Shaping a minibinder for a ribosome hibernation-promoting factor

The starting design is an 85-residue helical minibinder that lays its first two helices against a ribosome hibernation-promoting factor of the HPF/YfiA family, from Thermithiobacillus. Every structure and every change in binding described here comes from a computational model, not from measurement.

The target sequence, possibly one domain of the protein: MHLKITGQHLDLTEALKNYVNEKIGGVDQYFDNVIDAEVVLRQEKFRNSIEVTLFAAGQTLHAEAEDKDMYAAIDAASDKLERQVVRYKEKLTNHHPHHNLDKTQVTEL

The starting binder: QSLRNRIFDFPHEAAPSLREADRARRRIRRKLDGIGEEAEERLYRVLERYQRVDVEALSREERRRLVDRFLAEVSAIYRAARAAQ

In silico complex, binder last:
């Protein structure tokens, strides 16, 4: 997949880029349908935040997190993203008639 | 603040593996909570010395020792700051 990383009000160091690639890019290990990912890292005073958007076939998944430690924020977003992927996969394998929502976008933080 | 981010970047720049970097960062994070401005200034000076090291020229073992020394200096500053309370 293609992973784009943007920094807002912070120096986007190689250390941070590598960490995002490992923690967010690692979604490929458990989710085959990812086309692209966009990650925004932002620092505002004492708050470090990350917003992740995954573009999969027919669906978009979102995760956000904040922490005083940017690396911890990335960890939290990765954990949230994994949970959203699990829920998405469960919907696909159930084939529930009244929930024919293959194209339903899931946005949960 | 930006000092905390720079301090967290160092183990991720210097450690020979991601897991070792993450472990070192978490130990540093626990010591930074509640630390005062005087101790933060000492940490900044420590960071400046360690950032001058050409990490890419070091072996994996040399990188481990460098990170261990950095952790020891952070720990010493933390202990001194707590003793002053």
């Amino acid at each position: 997949m293609h992973l784009k990383i943007t920094g807002q009000h912070l120096d986007l160091t190689e250390a941070l880029k590598n960490y995002v690639n490992e923690k967010i890019g690692g979604v490929d290990q458990y989710f085959d349908n990812v086309i692209d990912a966009e990650v925004v890292l932002r620092q505002e005073k004492f708050r470090n935040s990350i917003e992740v958007t995954l573009f999969a076939a027919g669906q978009t998944l979102h995760a956000e997190a904040e922490d005083k430690d940017m690396y911890a924020a990335i960890d939290a977003a990765s954990d949230k993203l994994e949970r959203q992927v699990v829920r998405y996969k469960e919907k696909l394998t159930n084939h529930h008639p009244h929930h024919n929502l293959d194209k339903t976008q899931v946005t949960e933080l | 603040q930006s000092l905390r981010n720079r301090i967290f970047d160092f183990p991720h720049e210097a450690a020979p593996s991601l897991r070792e970097a993450d472990r070192a960062r978490r130990r540093i994070r626990r010591k930074l909570d509640g630390i005062g401005e005087e101790a933060e200034e000492r940490l900044y000076r420590v960071l400046e010395r360690y950032q001058r090291v050409d990490v890419e020229a070091l072996s994996r073992e040399e990188r481990r020792r460098l990170v261990d020394r950095f952790l020891a200096e952070v720990s010493a500053i933390y202990r001194a700051a707590r003793a002053a309370q």

On the binder's first helix, Phe8 rests on the target's Asp69 and Tyr71, and His12 on its Tyr19 and Tyr71. Binder Asn5 hydrogen-bonds to target Asn48, and binder Asp9 to target Thr13 and Tyr71. On the second helix, Leu18 and Asp22 meet the target's Tyr19, while Arg25, Arg26 and Arg29 form salt bridges across its acidic patch of Asp67, Asp69 and Asp75. Each mutant is made from, and compared with, the best design so far, called the baseline. Mutations always refer to the binder.

1. Would the F8T mutant be preferred over the baseline for engaging the target? No, the baseline is predicted to bind far better. Phe8, in the first helix, covers the target's Asp69 and Tyr71, and with threonine there the model finds no reliable placement for the binder. A short, branched side chain probably cannot reach across that surface.

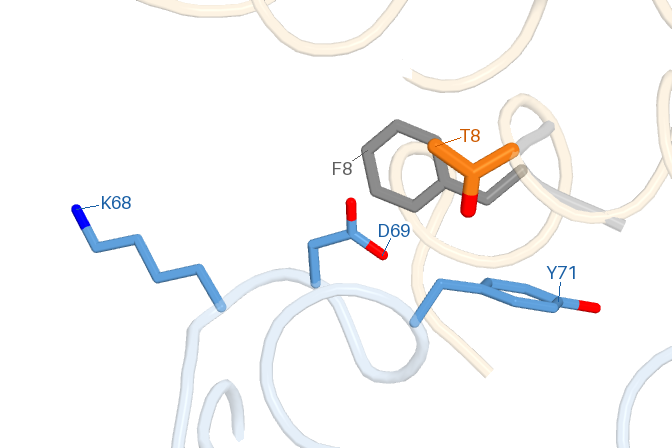
F8T beside target Lys68, Asp69 and Tyr71, with the old side chain gray, the new one orange and target residues blue. Throughout, dashed lines are the polar contacts of just the one model drawn; only those that persist from model to model count as bonds in the text.

2. Weaker or stronger: the binder with H12W? Much weaker, by prediction. His12, one turn further along, sits against the target's Tyr19 and Tyr71, whereas the tryptophan mutant has no dependable docked position. The double ring may be too bulky for that space.

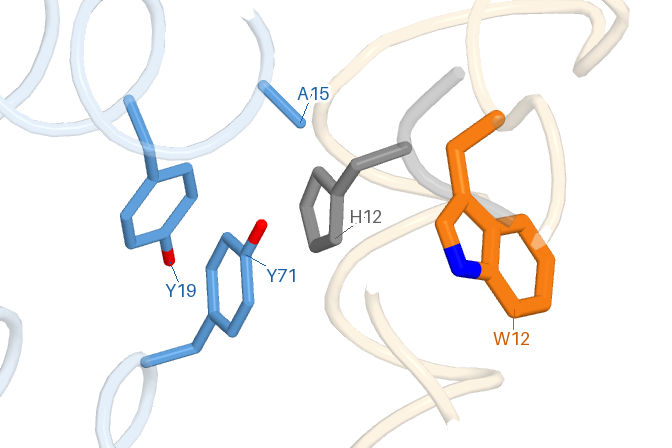
H12W laid onto the earlier design's pose, with target Ala15, Tyr19 and Tyr71.

3. Is L18M favourable or unfavourable for binding? Favourable in the model, and this mutant becomes the baseline. Like the leucine, Met18 lies in the second helix against the target's Tyr19 and Glu22, and binder Arg25 now also leans on target Asp69. With the same partners at position 18, the likely advantage is a longer, more flexible chain that fits them more closely.

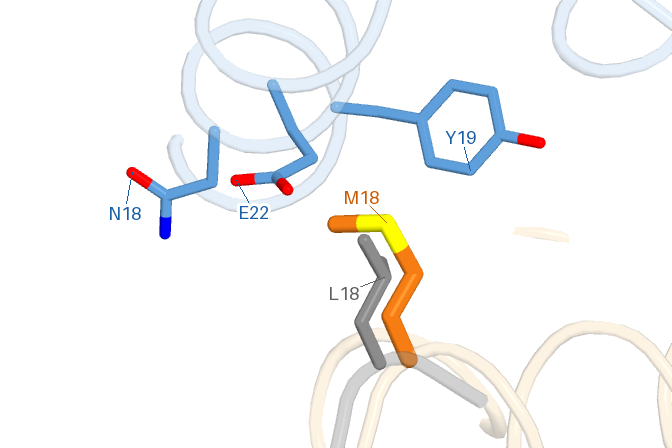
L18M with target Asn18, Tyr19 and Glu22.

4. Should we expect F8K to leave binding intact, or change it? The prediction is a large change for the worse. Lysine might seem a natural partner for the target's Asp69, yet no credible complex emerges. Phe8 also covers target Tyr71, and a charged tip is presumably a poor substitute for that nonpolar contact.

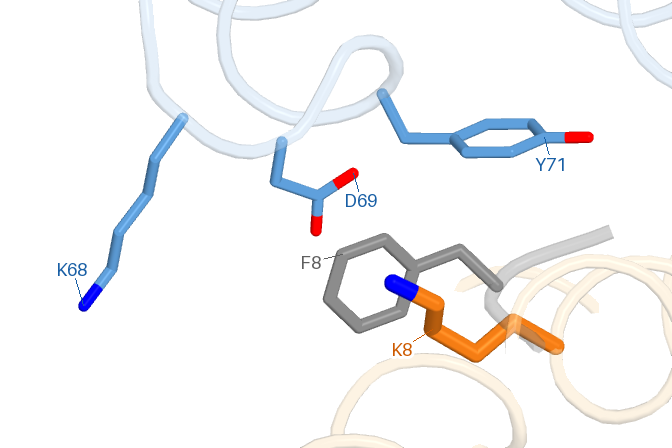
F8K with target Lys68, Asp69 and Tyr71.

5. Would F8I engage the target better than the baseline does? No, its computed binding is far poorer. Isoleucine is hydrophobic, but the binder's placement again becomes uncertain. That suggests reach and shape also matter in spanning the target's Asp69 and Tyr71, so Phe8 stays.

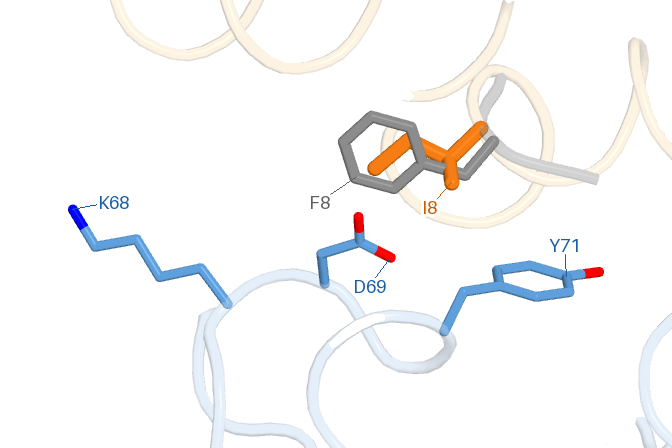
F8I with target Lys68, Asp69 and Tyr71.

6. Does D22S make the binder weaker or stronger? Stronger, the model says, and Ser22 is carried forward. The binder's Asp22, in the second helix, both hydrogen-bonds to and presses against target Tyr19, while serine only grazes it. Lost contact does not explain a gain. Perhaps holding a carboxylate against this rather acidic face costs more than its hydrogen bond repays.

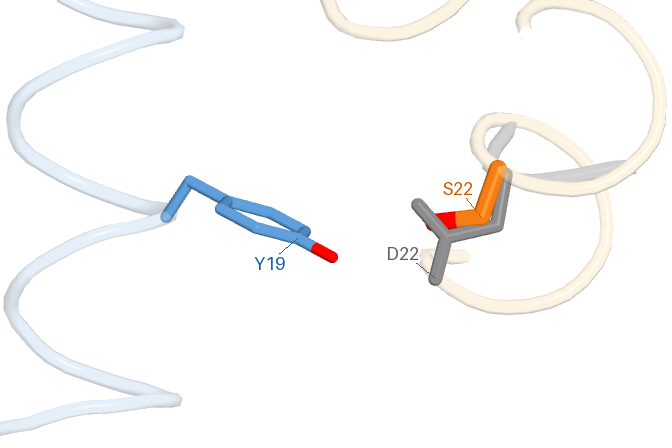
D22S with target Tyr19.

7. Is H12M favourable or unfavourable? Strongly unfavourable in the prediction. With methionine replacing the histidine that meets the target's Tyr19 and Tyr71, the binder has no convincing docked arrangement. A flexible chain may not support those tyrosines as a compact, flat ring does.

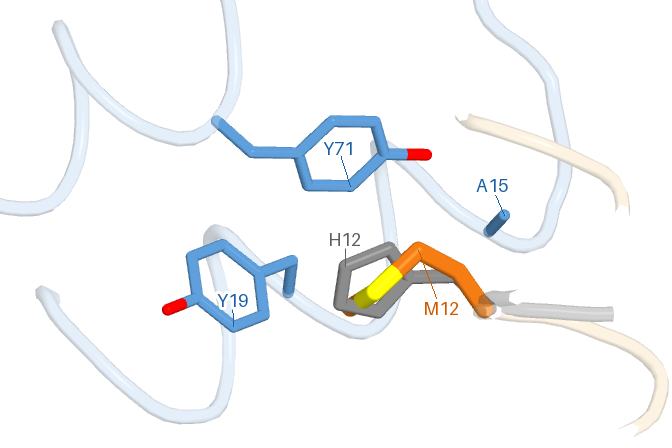
H12M with target Ala15, Tyr19 and Tyr71.

8. Should D9T leave binding as it is, or change it? It changes predicted binding for the worse. Asp9, in the first helix, hydrogen-bonds to the target's Thr13 and Tyr71 and also rests against Thr13. Threonine keeps only the bond to Tyr71, and binder Arg4 ends up near the like charge of target Lys68. A single hydroxyl seems unable to serve both partners as the carboxylate does.

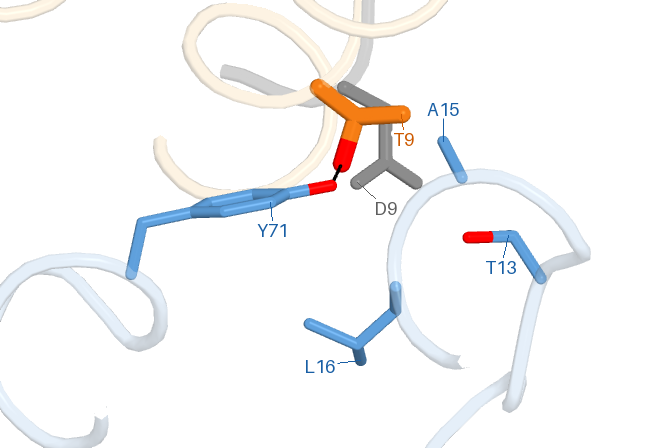
D9T with target Thr13, Ala15, Leu16 and Tyr71.

9. Would a mutant with both Q1K and R25W be preferred? No, the baseline is expected to bind far better. Gln1, at the binder's tip, only brushes the target's Asp11 and Gln43, whereas Arg25 forms salt bridges with its Asp69 and Asp75 and lies against Tyr71. The mutant cannot be placed with confidence. Losing the arginine's charge is the likelier cause, though the two mutations are not separated.

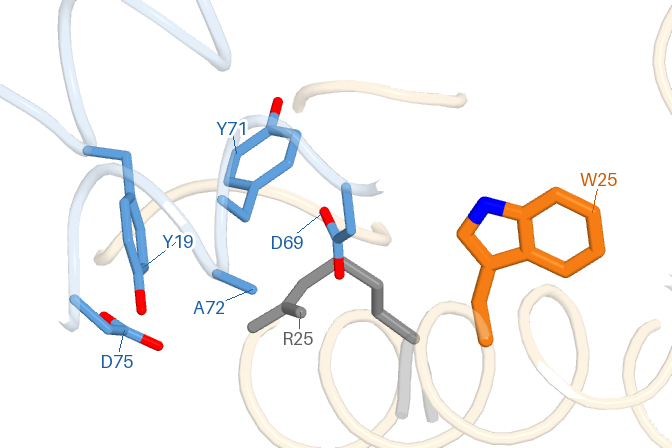
R25W laid onto the earlier design's pose, with target Tyr19, Asp69, Tyr71, Ala72 and Asp75.

10. Weaker or stronger with Y50F? Predicted binding is stronger, and Phe50 joins the baseline. This position lies in the binder's third helix, and neither ring makes lasting contact with the target, so the interface offers no explanation. Dropping the hydroxyl might suit the binder's own packing.

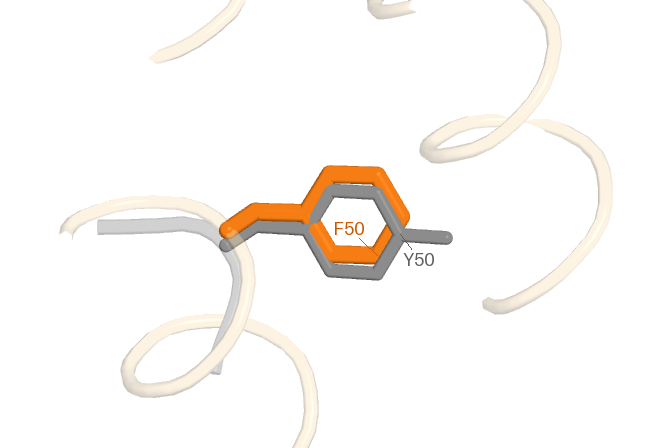
Y50F, with no target residue close enough to be drawn.

11. Does D9S count as favourable or unfavourable? The model finds it very unfavourable. Serine keeps the hydrogen bond to target Tyr71 but gives up Thr13, and binder Ser2 loses its bond to target Gln43. New contacts with target Lys68, packing from binder Arg29 and a salt bridge from binder Asp33, do not compensate. Again the link to Thr13 appears important.

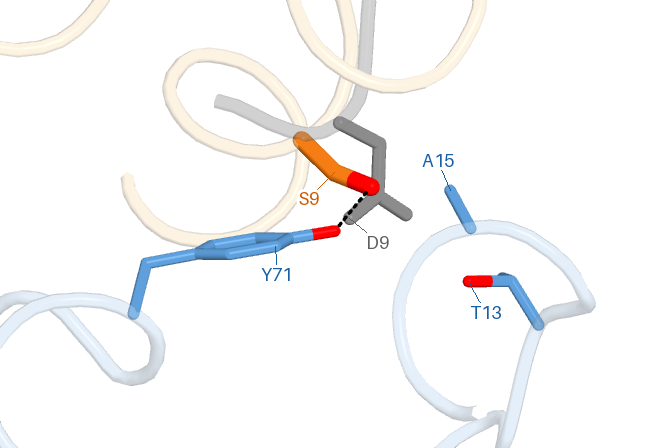
D9S with target Thr13, Ala15 and Tyr71.

12. Should we expect binding to survive D9L unchanged? No, it is predicted to become much worse. Leucine is roughly aspartate's shape, but its side chain cannot hydrogen-bond to the target's Thr13 or Tyr71, and no trustworthy complex is found. Polar chemistry seems to be what this spot needs, and Asp9 remains.

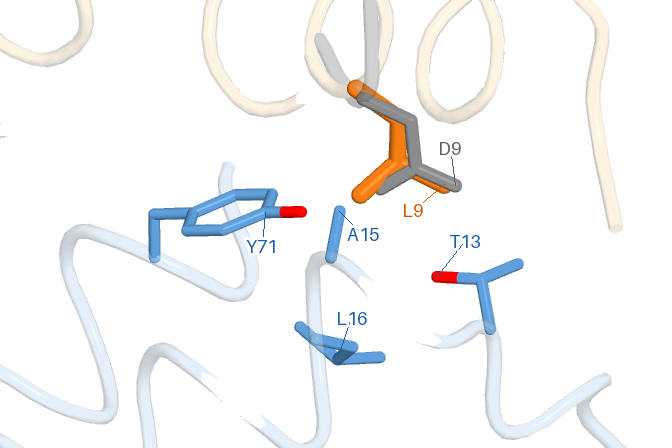
D9L laid onto the earlier design's pose, with target Thr13, Ala15, Leu16 and Tyr71.

13. Would P11I together with H12Y be preferred over the baseline? Yes, this mutant is predicted to bind better, and both mutations are kept. Position 11 has no persistent target contact before or after, and Tyr12 meets the same target tyrosines as histidine. Binder Arg4 gains packing against target Lys68 and Asp69, and binder Asn5 trades a hydrogen bond to target Gln43 for one to the backbone of Met70. Binder Arg25 and Arg29 stop packing against Asp69. Removing proline may regularize the first helix, and tyrosine may fill its site better, but neither can be credited alone.

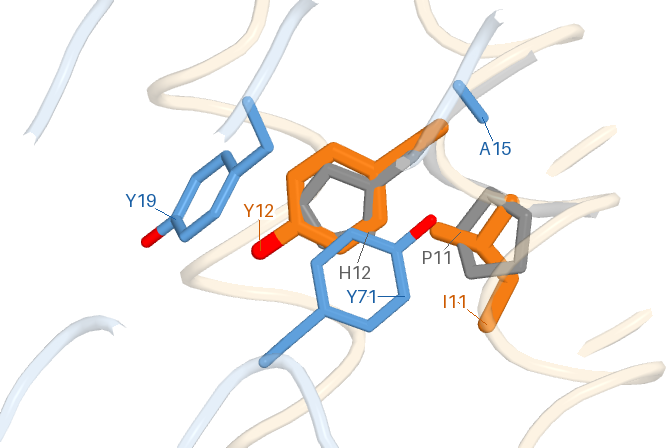
H12Y and P11I with target Ala15, Tyr19 and Tyr71.

14. Is the binder weaker or stronger with S2A and F8M? Neither: computed binding is about the same, and the baseline stands. Ala2 cannot make serine's hydrogen bond to target Gln43, and Met8 keeps target Tyr71 but lets go of Asp69. Binder Gln1 moves from the target's Asp11 backbone to its Phe46, and binder Arg25 gains a bond to the Tyr71 backbone. The salt bridges from Arg25 to target Asp69 and from binder Arg26 to target Asp75 disappear. In this pairing at least, a long nonpolar chain seems able to stand in for Phe8.

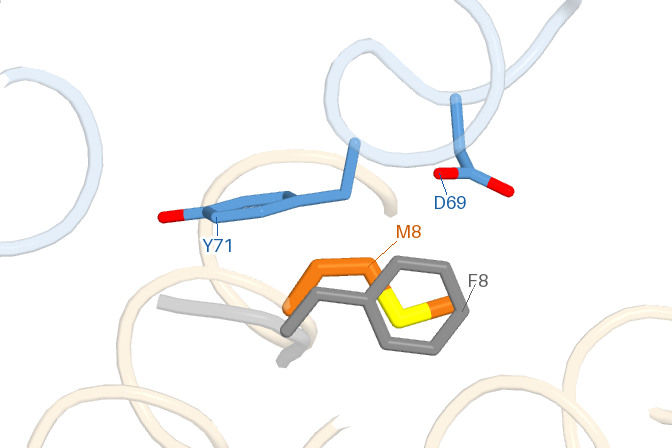
F8M with target Asp69 and Tyr71.

15. Is Y12M favourable or unfavourable for binding? Highly unfavourable, as modelled. Methionine still touches the target's Tyr19 and Tyr71, and the only contact lost is binder Gln1's hydrogen bond to the target's Asp11 backbone. That hardly explains so large a drop. Touching the tyrosines is presumably not the same as fitting a ring against them.

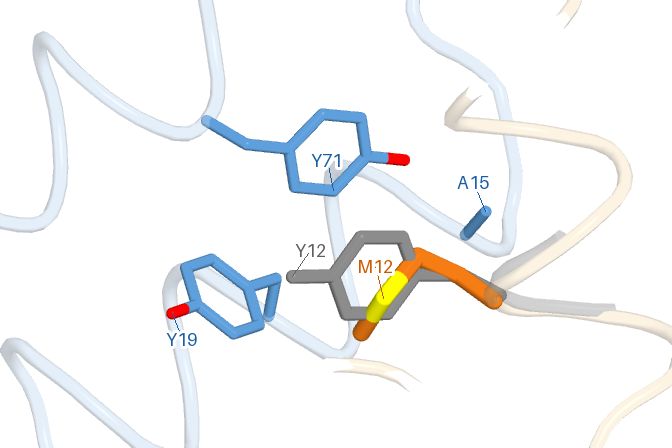
Y12M with target Ala15, Tyr19 and Tyr71.

16. Should R25I leave binding intact, or alter it? It alters predicted binding greatly, for the worse. Arg25 bridges the target's Asp69 and Asp75 and lies along Tyr71, while isoleucine keeps no steady hold on any of them. Binder Arg26 and Arg29 also lose their salt bridges to target Asp75 and Asp67, respectively, and binder Gln1 loses its backbone bond, with only new packing of binder Asp9 on target Ala15 in return. Arg25 appears to hold its neighbours against the acidic patch.

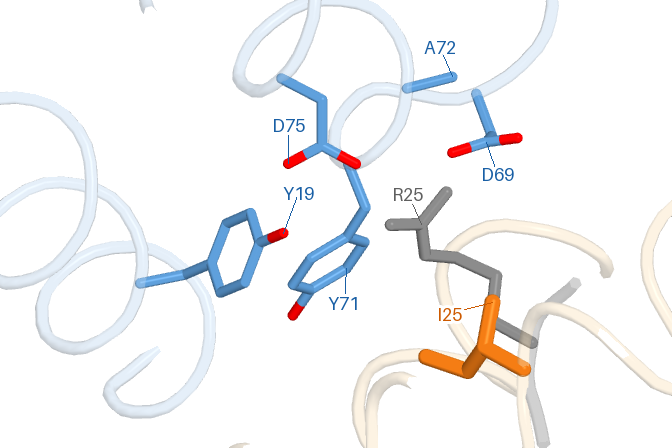
R25I with target Tyr19, Asp69, Tyr71, Ala72 and Asp75.

17. Would the R4E mutant be preferred for engaging the target? No, the baseline binds better in the model. Arg4, early in the first helix, lies against the target's Lys68 and Asp69, which glutamate scarcely reaches. Binder Gln1's backbone bond and binder Arg26's salt bridge to target Asp75 go too. Although an acid might suit Lys68, the shorter chain and the neighbouring Asp69 probably count against it.

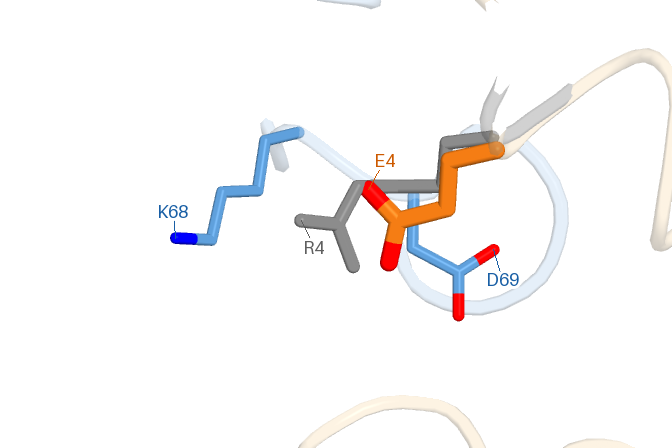
R4E with target Lys68 and Asp69.

18. Weaker or stronger: the binder with Y12L? Far weaker, according to the prediction. With leucine in place of the ring that meets the target's Tyr19 and Tyr71, the model cannot settle on a complex. Taken with methionine and tryptophan, this suggests a site suited to a single aromatic ring, where hydrophobicity alone is not enough.

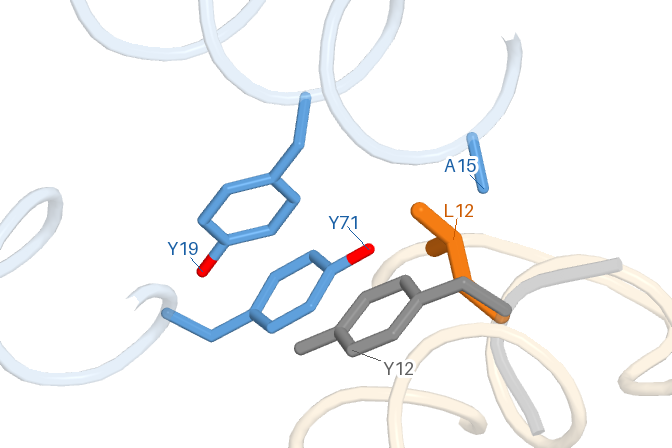
Y12L with target Ala15, Tyr19 and Tyr71.

19. Is R25M favourable or unfavourable? Unfavourable in the model, so Arg25 stays. Methionine preserves the packing against target Tyr71 but cannot form salt bridges with Asp69 and Asp75. Binder Tyr12 shifts from target Tyr71 toward Ala15, and binder Asp9 gains packing against both. Binder Met18 leaves target Asn18, and binder Gln1 loses its backbone bond. The penalty is milder than for isoleucine, suggesting that both arginine's long stem and its charge contribute.

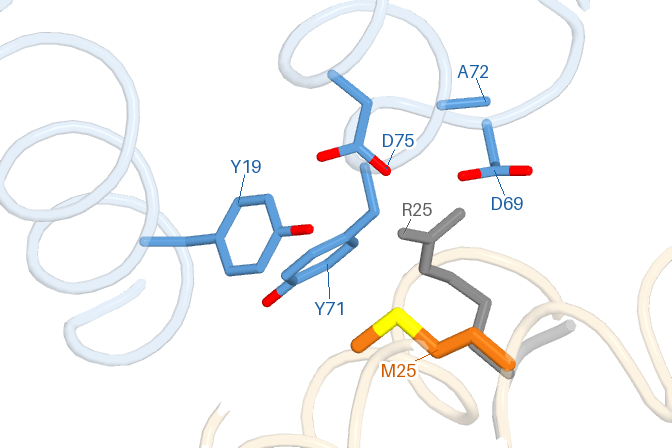
R25M with target Tyr19, Asp69, Tyr71, Ala72 and Asp75.

The best design overall is mutant 13, which carries P11I, H12Y, L18M, D22S and Y50F. It is predicted to bind far better than the starting design, and its interface is modelled with confidence.

Its sequence: QSLRNRIFDFIYEAAPSMREASRARRRIRRKLDGIGEEAEERLYRVLERFQRVDVEALSREERRRLVDRFLAEVSAIYRAARAAQ

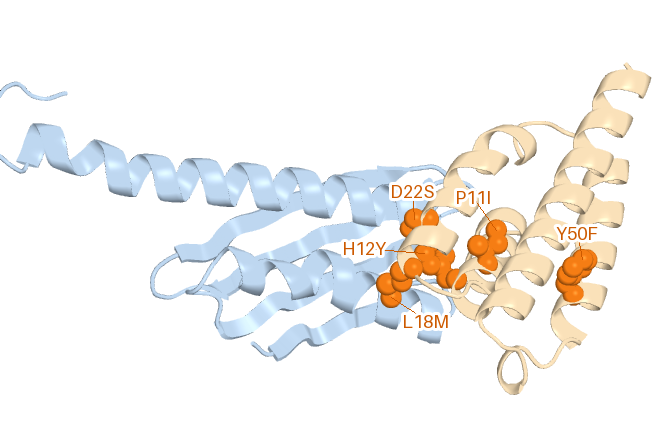
The whole final complex, with the target pale blue, the binder pale orange and the side chains that differ from the start as orange spheres.

What, then, does this target want from a binder? The predictions favor close cover of its Tyr19 and Tyr71. That means a single aromatic ring at binder position 12, tyrosine in the best design, and phenylalanine at 8, where methionine is tolerated alongside S2A. They favor methionine over leucine at 18, and aspartate at 9 to link the target's Thr13 and Tyr71.

Facing the target's acidic patch, they favor arginine at binder position 25, and arginine over glutamate at 4. Binder Arg26 and Arg29 add salt bridges there, though neither is tested by mutation. Serine at 22 and phenylalanine at 50 are also preferred, for reasons the contacts leave open, and isoleucine at 11 is supported only together with Tyr12.

The predictions argue against short, branched or charged replacements at 8, tryptophan or aliphatic chains at 12, anything at 9 that gives up the target's Thr13, and nonpolar side chains at 25.